Mutating an antibody Fv against an Acinetobacter ENT domain-containing protein

The target was an ENT domain-containing protein from Acinetobacter: MNVQDSQAQYILNRFKNDTWQEKQAVVETLYILGHLTNAEHTKLTQESMHIKDQVCQQEEAELFGEVYA

The starting Fv, numbered sequentially along each chain, was: VH: EVQLVESGGGLVKPGGSLRLSCAASGFTISESFLHWVRQTPEKRLEWVATINPDGDIKYFPDSVKGRFTISRDNAKNSLYLQMNSLRAEDTAVYYCARSSYTYDGDNLTGTDVWGQGTTVTVSS VL: DIVMTQTPLSLSVTPGQPASISCKSSQRLNVLDILDVLNWYLQKPGQSPQLLIYYASNRYSGVPDRFSGSGSGTDFTLKISRVEAEDVGVYYCMQLYGSTRTFGGGTKVEIK

Predicted structure:
């Protein structure tokens, strides 16, 4: 996602492979410090929550696929 | 010129409630993140709450979550802290604060404004 | 929860001598080694806290250049190159990583 604050954009571009928790912590840091608009914060948070949902689905699949016997 | 002034502190019994107010002057709060920070009698500083400019996103530490609510009235240029189910450990001087940090080209510029504080005492 | 550990608890300093205060966090505060979200505050006697240093090393407007901040990640230092009488008070570090804020326990600086 593109954001208006150029330093915030630079920072966000470098968080490609981090966990959703790390990405959301950075989003909150930048938002509360005034480097993101409300709309930018909402959209970036939605992106982090989508990644979270994918991780939870993977962990459930691994747990239930191994739990028997 | 730029000023925050807290009010509404006082003596209250455990389990009671109290509402703090913070009036801003010299700037308009409508674009600002606003915060409550308290200082215990032991001089520890503890963050208590944060609210975004629109007032729809609020952040709290676990120690006060569910007991405290933060609100703002941008038309009155004011910030509020509603404190319920008060405990002895909530005894403190309560400050309101504004912080923002802005890049000007490659240079980072910060602003930081604190009020003078209002005292809350929770005692039997 | 990010825990901020400040040392020493107090300093007694001869005027004109340097002072150094350490702040350590329980987890990294840097964003890609670019942004260290650690602030330093001074609370002078009878006053509210006031910002000295933001983002580890940036002096706030009006703060004398004898104050400097350094460090990154988990280890941060505030230095006063020559302590003056007006520098007396309690110094606090604060982390601003994520959606929380946590202060160090404070370091009292006094003149001996």
């Amino acid at each position: 996602m593109n954001v208006q604050d150029s330093q915030a954009q630079y920072i966000l571009n470098r968080f490609k492979n981090d966990t959703w928790q790390e990405k959301q912590a950075v989003v909150e840091t930048l938002y509360i410090l005034g480097h993101l608009t409300n709309a930018e914060h909402t959209k970036l948070t939605q992106e982090s929550m989508h990644i979270k949902d994918q991780v939870c689905q993977q962990e459930e699949a691994e747990l239930f696929g191994e739990v028997y016997a | 010129e730029v000023q925050l002034v807290e009010s509404g502190g006082g003596l209250v019994k455990p389990g009671g409630s109290l509402r703090l107010s913070c009036a801003a002057s010299g700037f308009t709060i409508s674009e600002s993140f606003l915060h409550w920070v308290r200082q215990t009698p032991e001089k520890r500083l503890e963050w208590v709450a944060t609210i975004n400019p629109d007032g729809d996103i609020k952040y709290f530490p676990d120690s006060v979550k569910g007991r405290f609510t933060i609100s703002r009235d941008n038309a009155k240029n004011s910030l509020y802290l509603q404190m319920n189910s008060l405990r002895a450990e909530d005894t403190a001087v309560y400050y309101c604060a504004r912080s923002s940090y802005t890049y000007d080209g490659d240079n980072l510029t910060g602003t930081d404004v604190w009020g003078q504080g209002t005292t809350v005492t929770v005692s039997s | 929860d990010i825990v901020m550990t400040q040392t020493p608890l107090s300093l007694s300093v001869t005027p004109g001598q340097p002072a150094s205060i350490s702040c350590k966090s329980s987890q990294r505060l840097n964003v890609l080694d670019i942004l260290d979200v650690l602030n330093w505050y001074l609370q002078k006697p009878g006053q509210s806290p006031q910002l000295l240093i933001y983002y580890a090393s940036n002096r706030y407007s009006g703060v004398p250049d004898r104050f400097s901040g350094s460090g990154s990640g988990t280890d941060f230092t505030l230095k006063i190159s020559r302590v003056e009488a007006e520098d007396v008070g309690v110094y606090y570090c604060m982390q601003l990583y994520g959606s929380t804020r946590t202060f160090g326990g404070g370091t009292k600086v006094e003149i001996k």

Every structure and outcome here reflects a computer prediction of the interface rather than a laboratory measurement.

The first trial, VL N30R + V37T + R101F, came out ahead of the start in the prediction. VL N30 had lacked a steady partner, whereas arginine formed a salt bridge with target D18, hydrogen-bonded to the R14 backbone and lay against F15 and E22. VL F101 settled against target I32, which arginine had only grazed, while VL T37 loosened the contact with target T29. VL L96 also gained target I32 and L33, although VL L32 and S99 lost contacts. The mutations could not be credited separately, and all entered the working design.

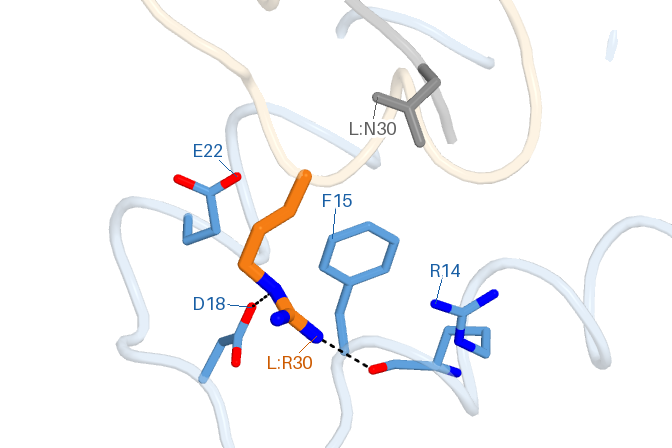
VL N30R is shown with the old binder laid onto the new pose, the old side chain gray, the new one orange and target R14, F15, D18 and E22 blue. Here and below, any dashes link polar atoms that lie close in one sampled model; the description keeps to bonds found in a majority of the models.

VH F33L + VL T37S + VL F101T gave a large predicted loss. VH F33 had rested on target Y31 and I32, but the Fv now took a different pose, with the leucine against target M49. Neither VL S37 nor VL T101 held a contact. Removing both aromatic rings from around target I32 may have cost the original pose its anchor.

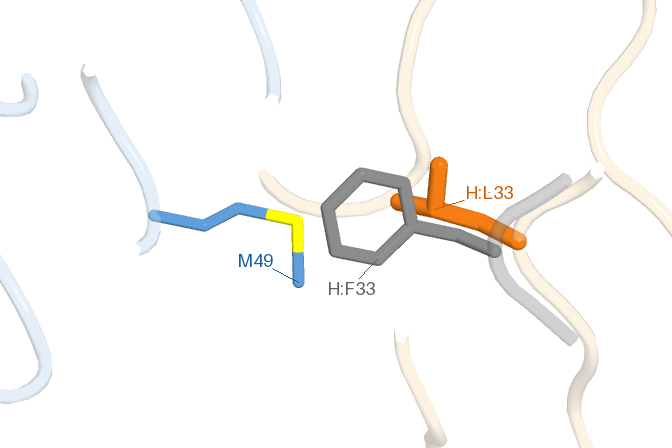
VH F33L is shown near target M49, with the old binder laid onto the new pose.

VH D54E + VH D56S + VL D33E left the prediction about level. Glutamate at VH 54 kept the hydrogen bond to target N38, VH 56 had no steady partner in either form, and VL 33 lost only a glancing contact with target R14. These positions seemed tolerant of modest polar changes, and the working design stayed as it was.

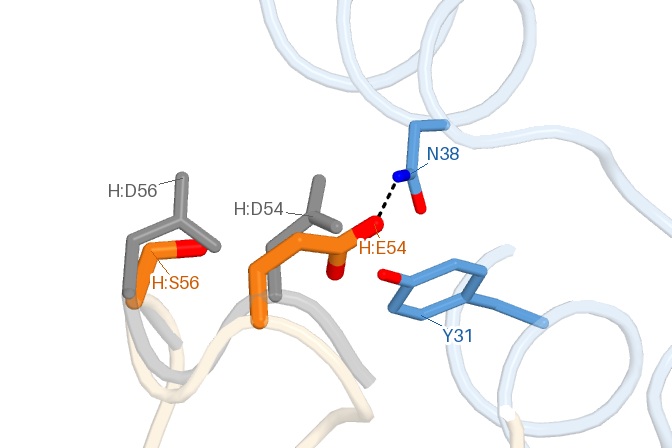
VH D54E and D56S are shown with target Y31 and N38.

VH Y59F + VL L96V was disfavored by the calculation. Without its hydroxyl, the VH 59 ring lay against target E28, Y31 and I32 but could not hydrogen-bond to E28. VL L96 had spanned target T29, I32 and L33, whereas the shorter valine reached only L33. Either change could explain the result, which a new contact between VH T50 and target I32 did not offset.

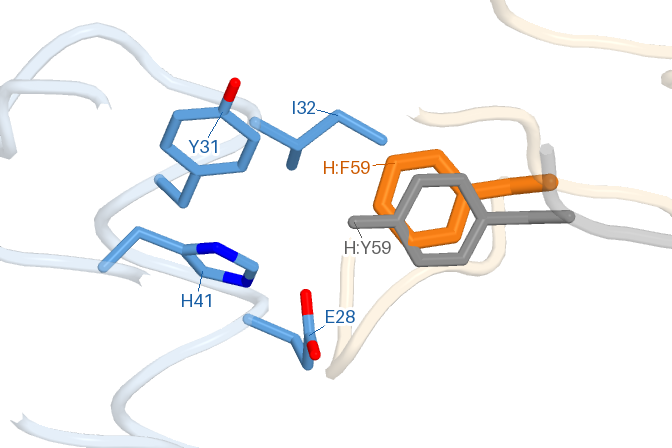
VH Y59F is shown among target E28, Y31, I32 and H41.

VH L108R + T109R, in CDR-H3, was computed to be favorable. Neither original residue had engaged the target steadily. VH R108 formed a salt bridge with target D5 and lay along G34 and H35, hydrogen-bonding to the backbone of the former and to the latter. Arginine suits such a site because its long stem can cover a surface while its charged tip reaches an acid. VH R109 found no partner, so R108 was the likelier contributor, though it was not tested alone. Both joined the working design.

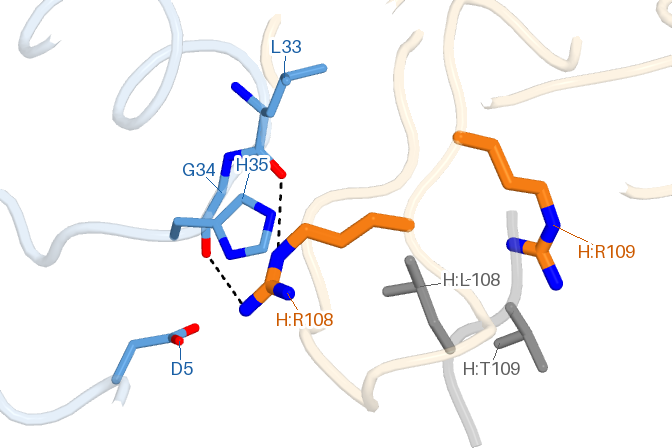
VH L108R and T109R are shown with target D5, L33, G34 and H35, the old binder laid onto the new pose.

VH D54E + VL L96K came out far behind in the prediction. VH E54 kept the hydrogen bond to target N38 and also leaned against it. Lysine at VL 96 retained target L33 but lost T29 and I32. Since VH D54E had been tolerated in an earlier combination, suspicion fell on placing a charge in this largely hydrophobic patch.

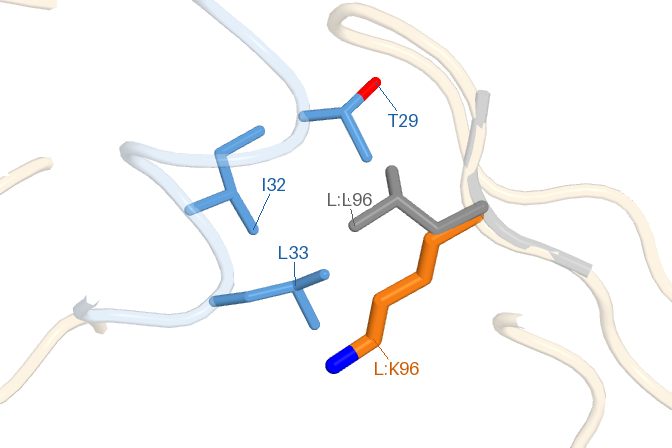
VL L96K is shown beside target T29, I32 and L33.

The next trial, VH Y101K + VH Y103K + VL G98K, brought a predicted loss. VH Y103 had rested on target H35 and VH Y101 had brushed target G34, and neither lysine replaced those contacts. VL K98 preserved the backbone hydrogen bond to target T29 and added contact with A25, while VL L35 reached target L30. The lost aromatic surface or the added positive charge may have outweighed these additions.

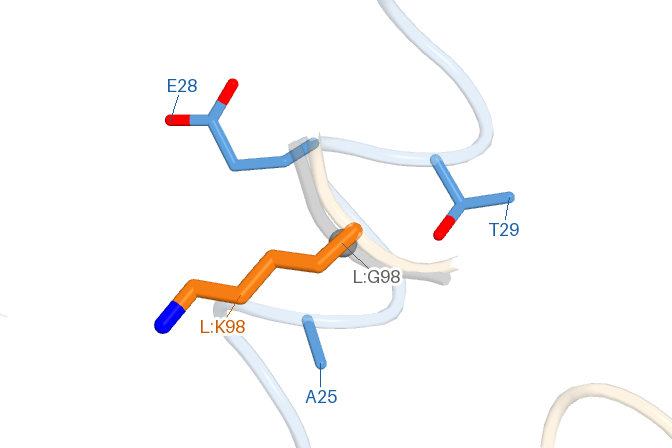
VL G98K is shown with target A25, E28 and T29.

VH F33V + VH I57L + VL I34R was strongly disfavored by the calculation. Valine at VH 33 no longer reached target Y31 and I32, although VH L57 sat more fully against Y31. VL R34 kept the isoleucine's neighbors, target I11 and R14, and hydrogen-bonded to Y10, but brought its positive charge close to that of R14. VH Y59 also lost target I32, and VL R30 lost its bond to the target R14 backbone. Both the missing ring and charge repulsion were plausible causes.

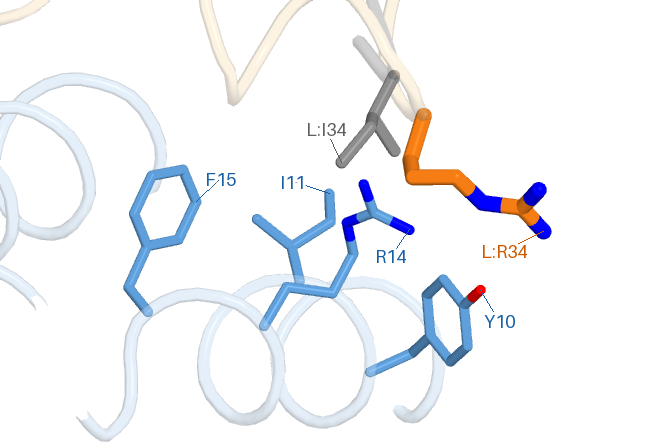
VL I34R is shown among target Y10, I11, R14 and F15.

A large predicted loss followed VL L96Q + F101V. Glutamine at VL 96 stayed against target I32 and L33 but gave up T29, and valine at VL 101 fell short of I32. Contacts shifted in CDR-L1 too: VL V31 gained target T29 and L30, and VL D33 paired with target R14, but VL R30 lost target R14, F15 and D18. Bulky nonpolar side chains in CDR-L3 may therefore have helped seat the neighboring loop.

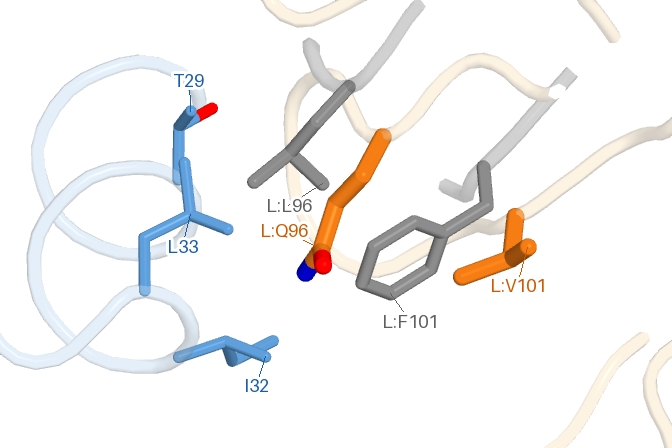
VL L96Q and F101V are shown with target T29, I32 and L33.

VH R108L + VL R30N + VL F101R restored three starting residues and was computed to be very unfavorable. In the working design, VH R108 and VL R30 had paired with target D5 and D18 respectively, and VL F101 had covered target I32. The variant could not be placed reliably, so its contacts were unknown. The result suggested that these positions mattered as a group.

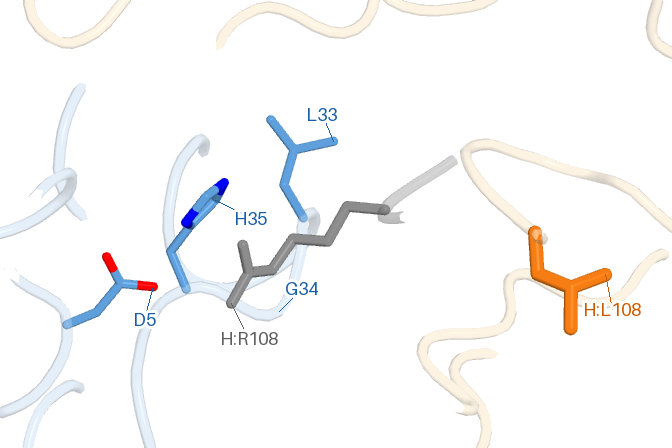
VH R108L is shown near target D5, L33, G34 and H35, with the variant laid onto the earlier design's pose.

VH R108Y + VL F101R fell far behind in the prediction. Tyrosine met target L33 but gave up the D5 salt bridge and the hydrogen bonds to G34 and H35. VL R101 only skimmed target I32 and L33. Although VL V31 and L32 gained contacts, VL R30 again lost target R14, F15 and D18, hinting that changes elsewhere could unseat it.

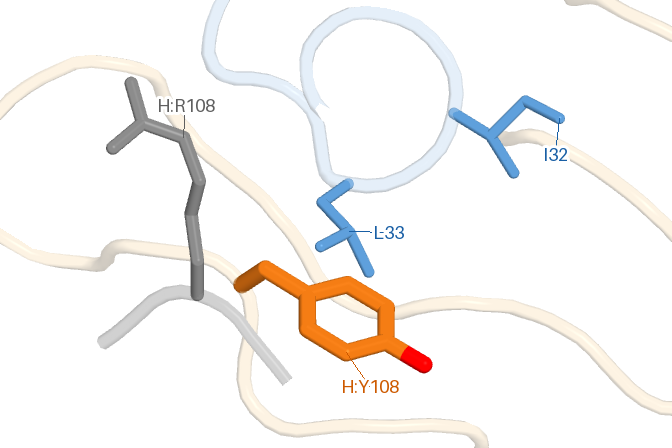
VH R108Y is shown with target I32 and L33, the old binder laid onto the new pose.

For VH I57Q + VL L96D, the predicted loss was large. No dependable arrangement of the complex emerged, so only the old contacts offered clues. VH I57 had been marginal against target Y31 and H41, while VL L96 had fitted against target T29, I32 and L33. A short, charged aspartate in that nonpolar setting seemed the more probable problem.

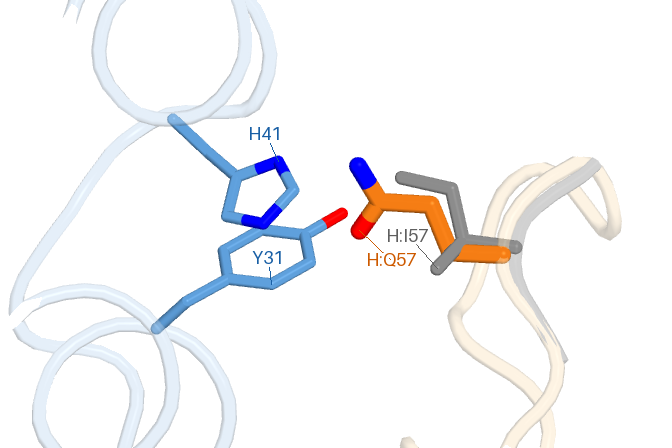
VH I57Q is shown near target Y31 and H41, with the variant laid onto the earlier design's pose.

VL V31L + T37V was computed to be roughly neutral. Leucine kept the valine's contacts with target F15 and V26 and extended to T29. Valine at VL 37 rested on target L33, where threonine had only brushed T29 and L33. The contacts did not explain why this extra packing brought no gain, and the pair was not adopted.

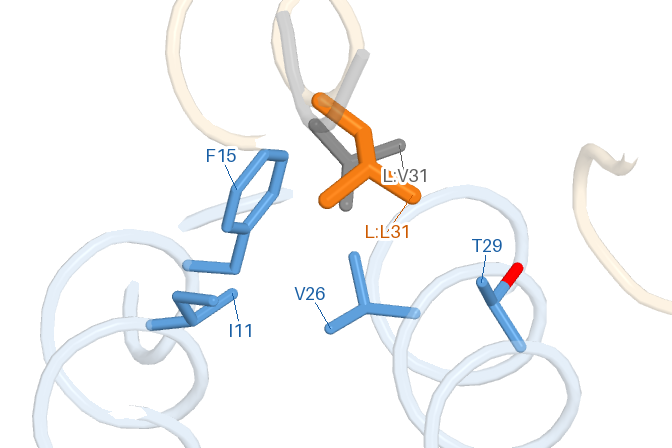
VL V31L is shown among target I11, F15, V26 and T29.

VH P53D + VL V31L produced a predicted gain. VH P53 had made no steady contact, whereas aspartate hydrogen-bonded to target N38 alongside VH D54. VL L31 again added target T29 to F15 and V26, and VL Y55 lost a hydrogen bond to target H35. The preceding trial pointed toward the aspartate as the useful change, but VL T37V might have masked a benefit from the leucine there. Both mutations entered the working design.

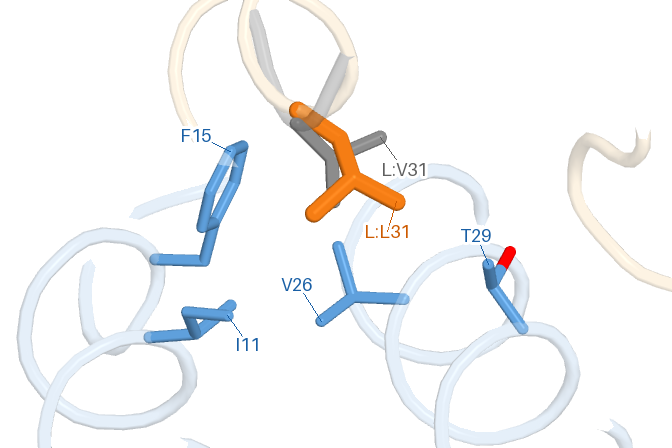
VL V31L is shown with target I11, F15, V26 and T29.

VH R108A + VL R30N was heavily disfavored by the calculation. Alanine merely grazed target L33, abandoning D5, G34 and H35. Asparagine kept target F15 but lost the salt bridges to D18 and E22 and the bond to the R14 backbone. Since VL F101 remained this time, its ring and a few new contacts elsewhere apparently could not compensate for removing both arginines.

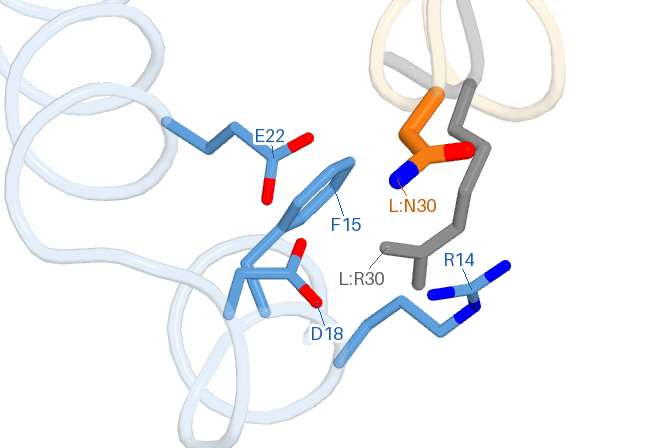
VL R30N is shown beside target R14, F15, D18 and E22.

VH F33W + VL L35S came out far behind in the prediction. Tryptophan still covered target Y31 and I32, but VH N52 lost its packing against Y31, and VH D53 its bond to target N38. Serine at VL 35 surrendered target I11 and L33, and VL R30 lost its bond to the target R14 backbone. The larger ring may have crowded CDR-H2, or the missing leucine may have loosened the fit.

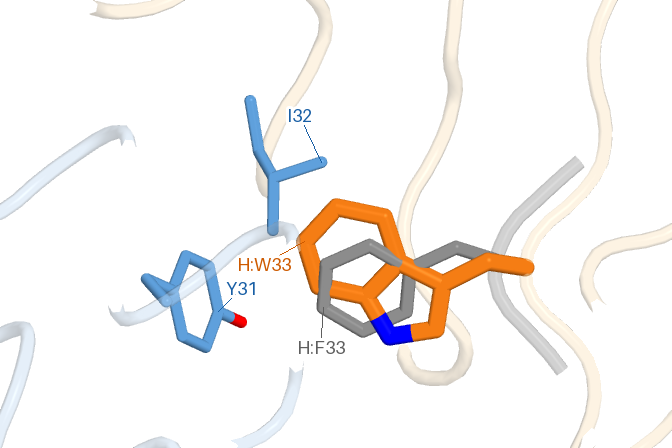
VH F33W is shown against target Y31 and I32.

The best design carried VH P53D + L108R + T109R and VL N30R + V31L + V37T + R101F, and it came out far ahead of the start, with a confidently predicted interface.

Its sequence was: VH: EVQLVESGGGLVKPGGSLRLSCAASGFTISESFLHWVRQTPEKRLEWVATINDDGDIKYFPDSVKGRFTISRDNAKNSLYLQMNSLRAEDTAVYYCARSSYTYDGDNRRGTDVWGQGTTVTVSS VL: DIVMTQTPLSLSVTPGQPASISCKSSQRLRLLDILDTLNWYLQKPGQSPQLLIYYASNRYSGVPDRFSGSGSGTDFTLKISRVEAEDVGVYYCMQLYGSTFTFGGGTKVEIK

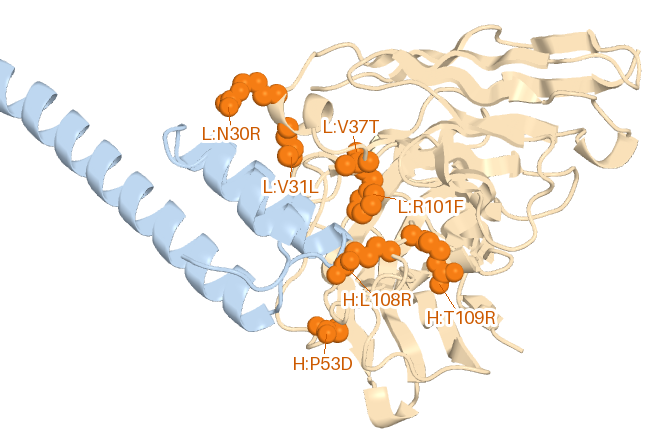
The whole final complex is shown with the target pale blue, the binder pale orange and the side chains that differ from the start as orange spheres.

The predictions favored a nonpolar center over target T29, Y31, I32 and L33, supplied by phenylalanines at VH 33 and VL 101 and leucine at VL 96. Aliphatic side chains at VL 31, 34 and 35 extended it toward target I11, F15 and V26. Around that center, they favored arginine at VL 30, facing target D18 and E22, and at VH 108, facing target D5. Hydrogen bonds completed the modelled interface: VH D53 and D54 to target N38, VH N52 to target Y31, VH Y59 to target E28, and the VL G98 backbone to target T29.

Because mutations always came in groups, lessons about single positions remained inferences. The calculation disfavored combinations that put smaller, polar or charged residues in the nonpolar center, removed the salt-bridging arginines, or placed a positive charge at VL 34 beside target R14. It also disfavored those carrying lysines in place of the CDR-H3 tyrosines, or tryptophan at VH 33 together with serine at VL 35.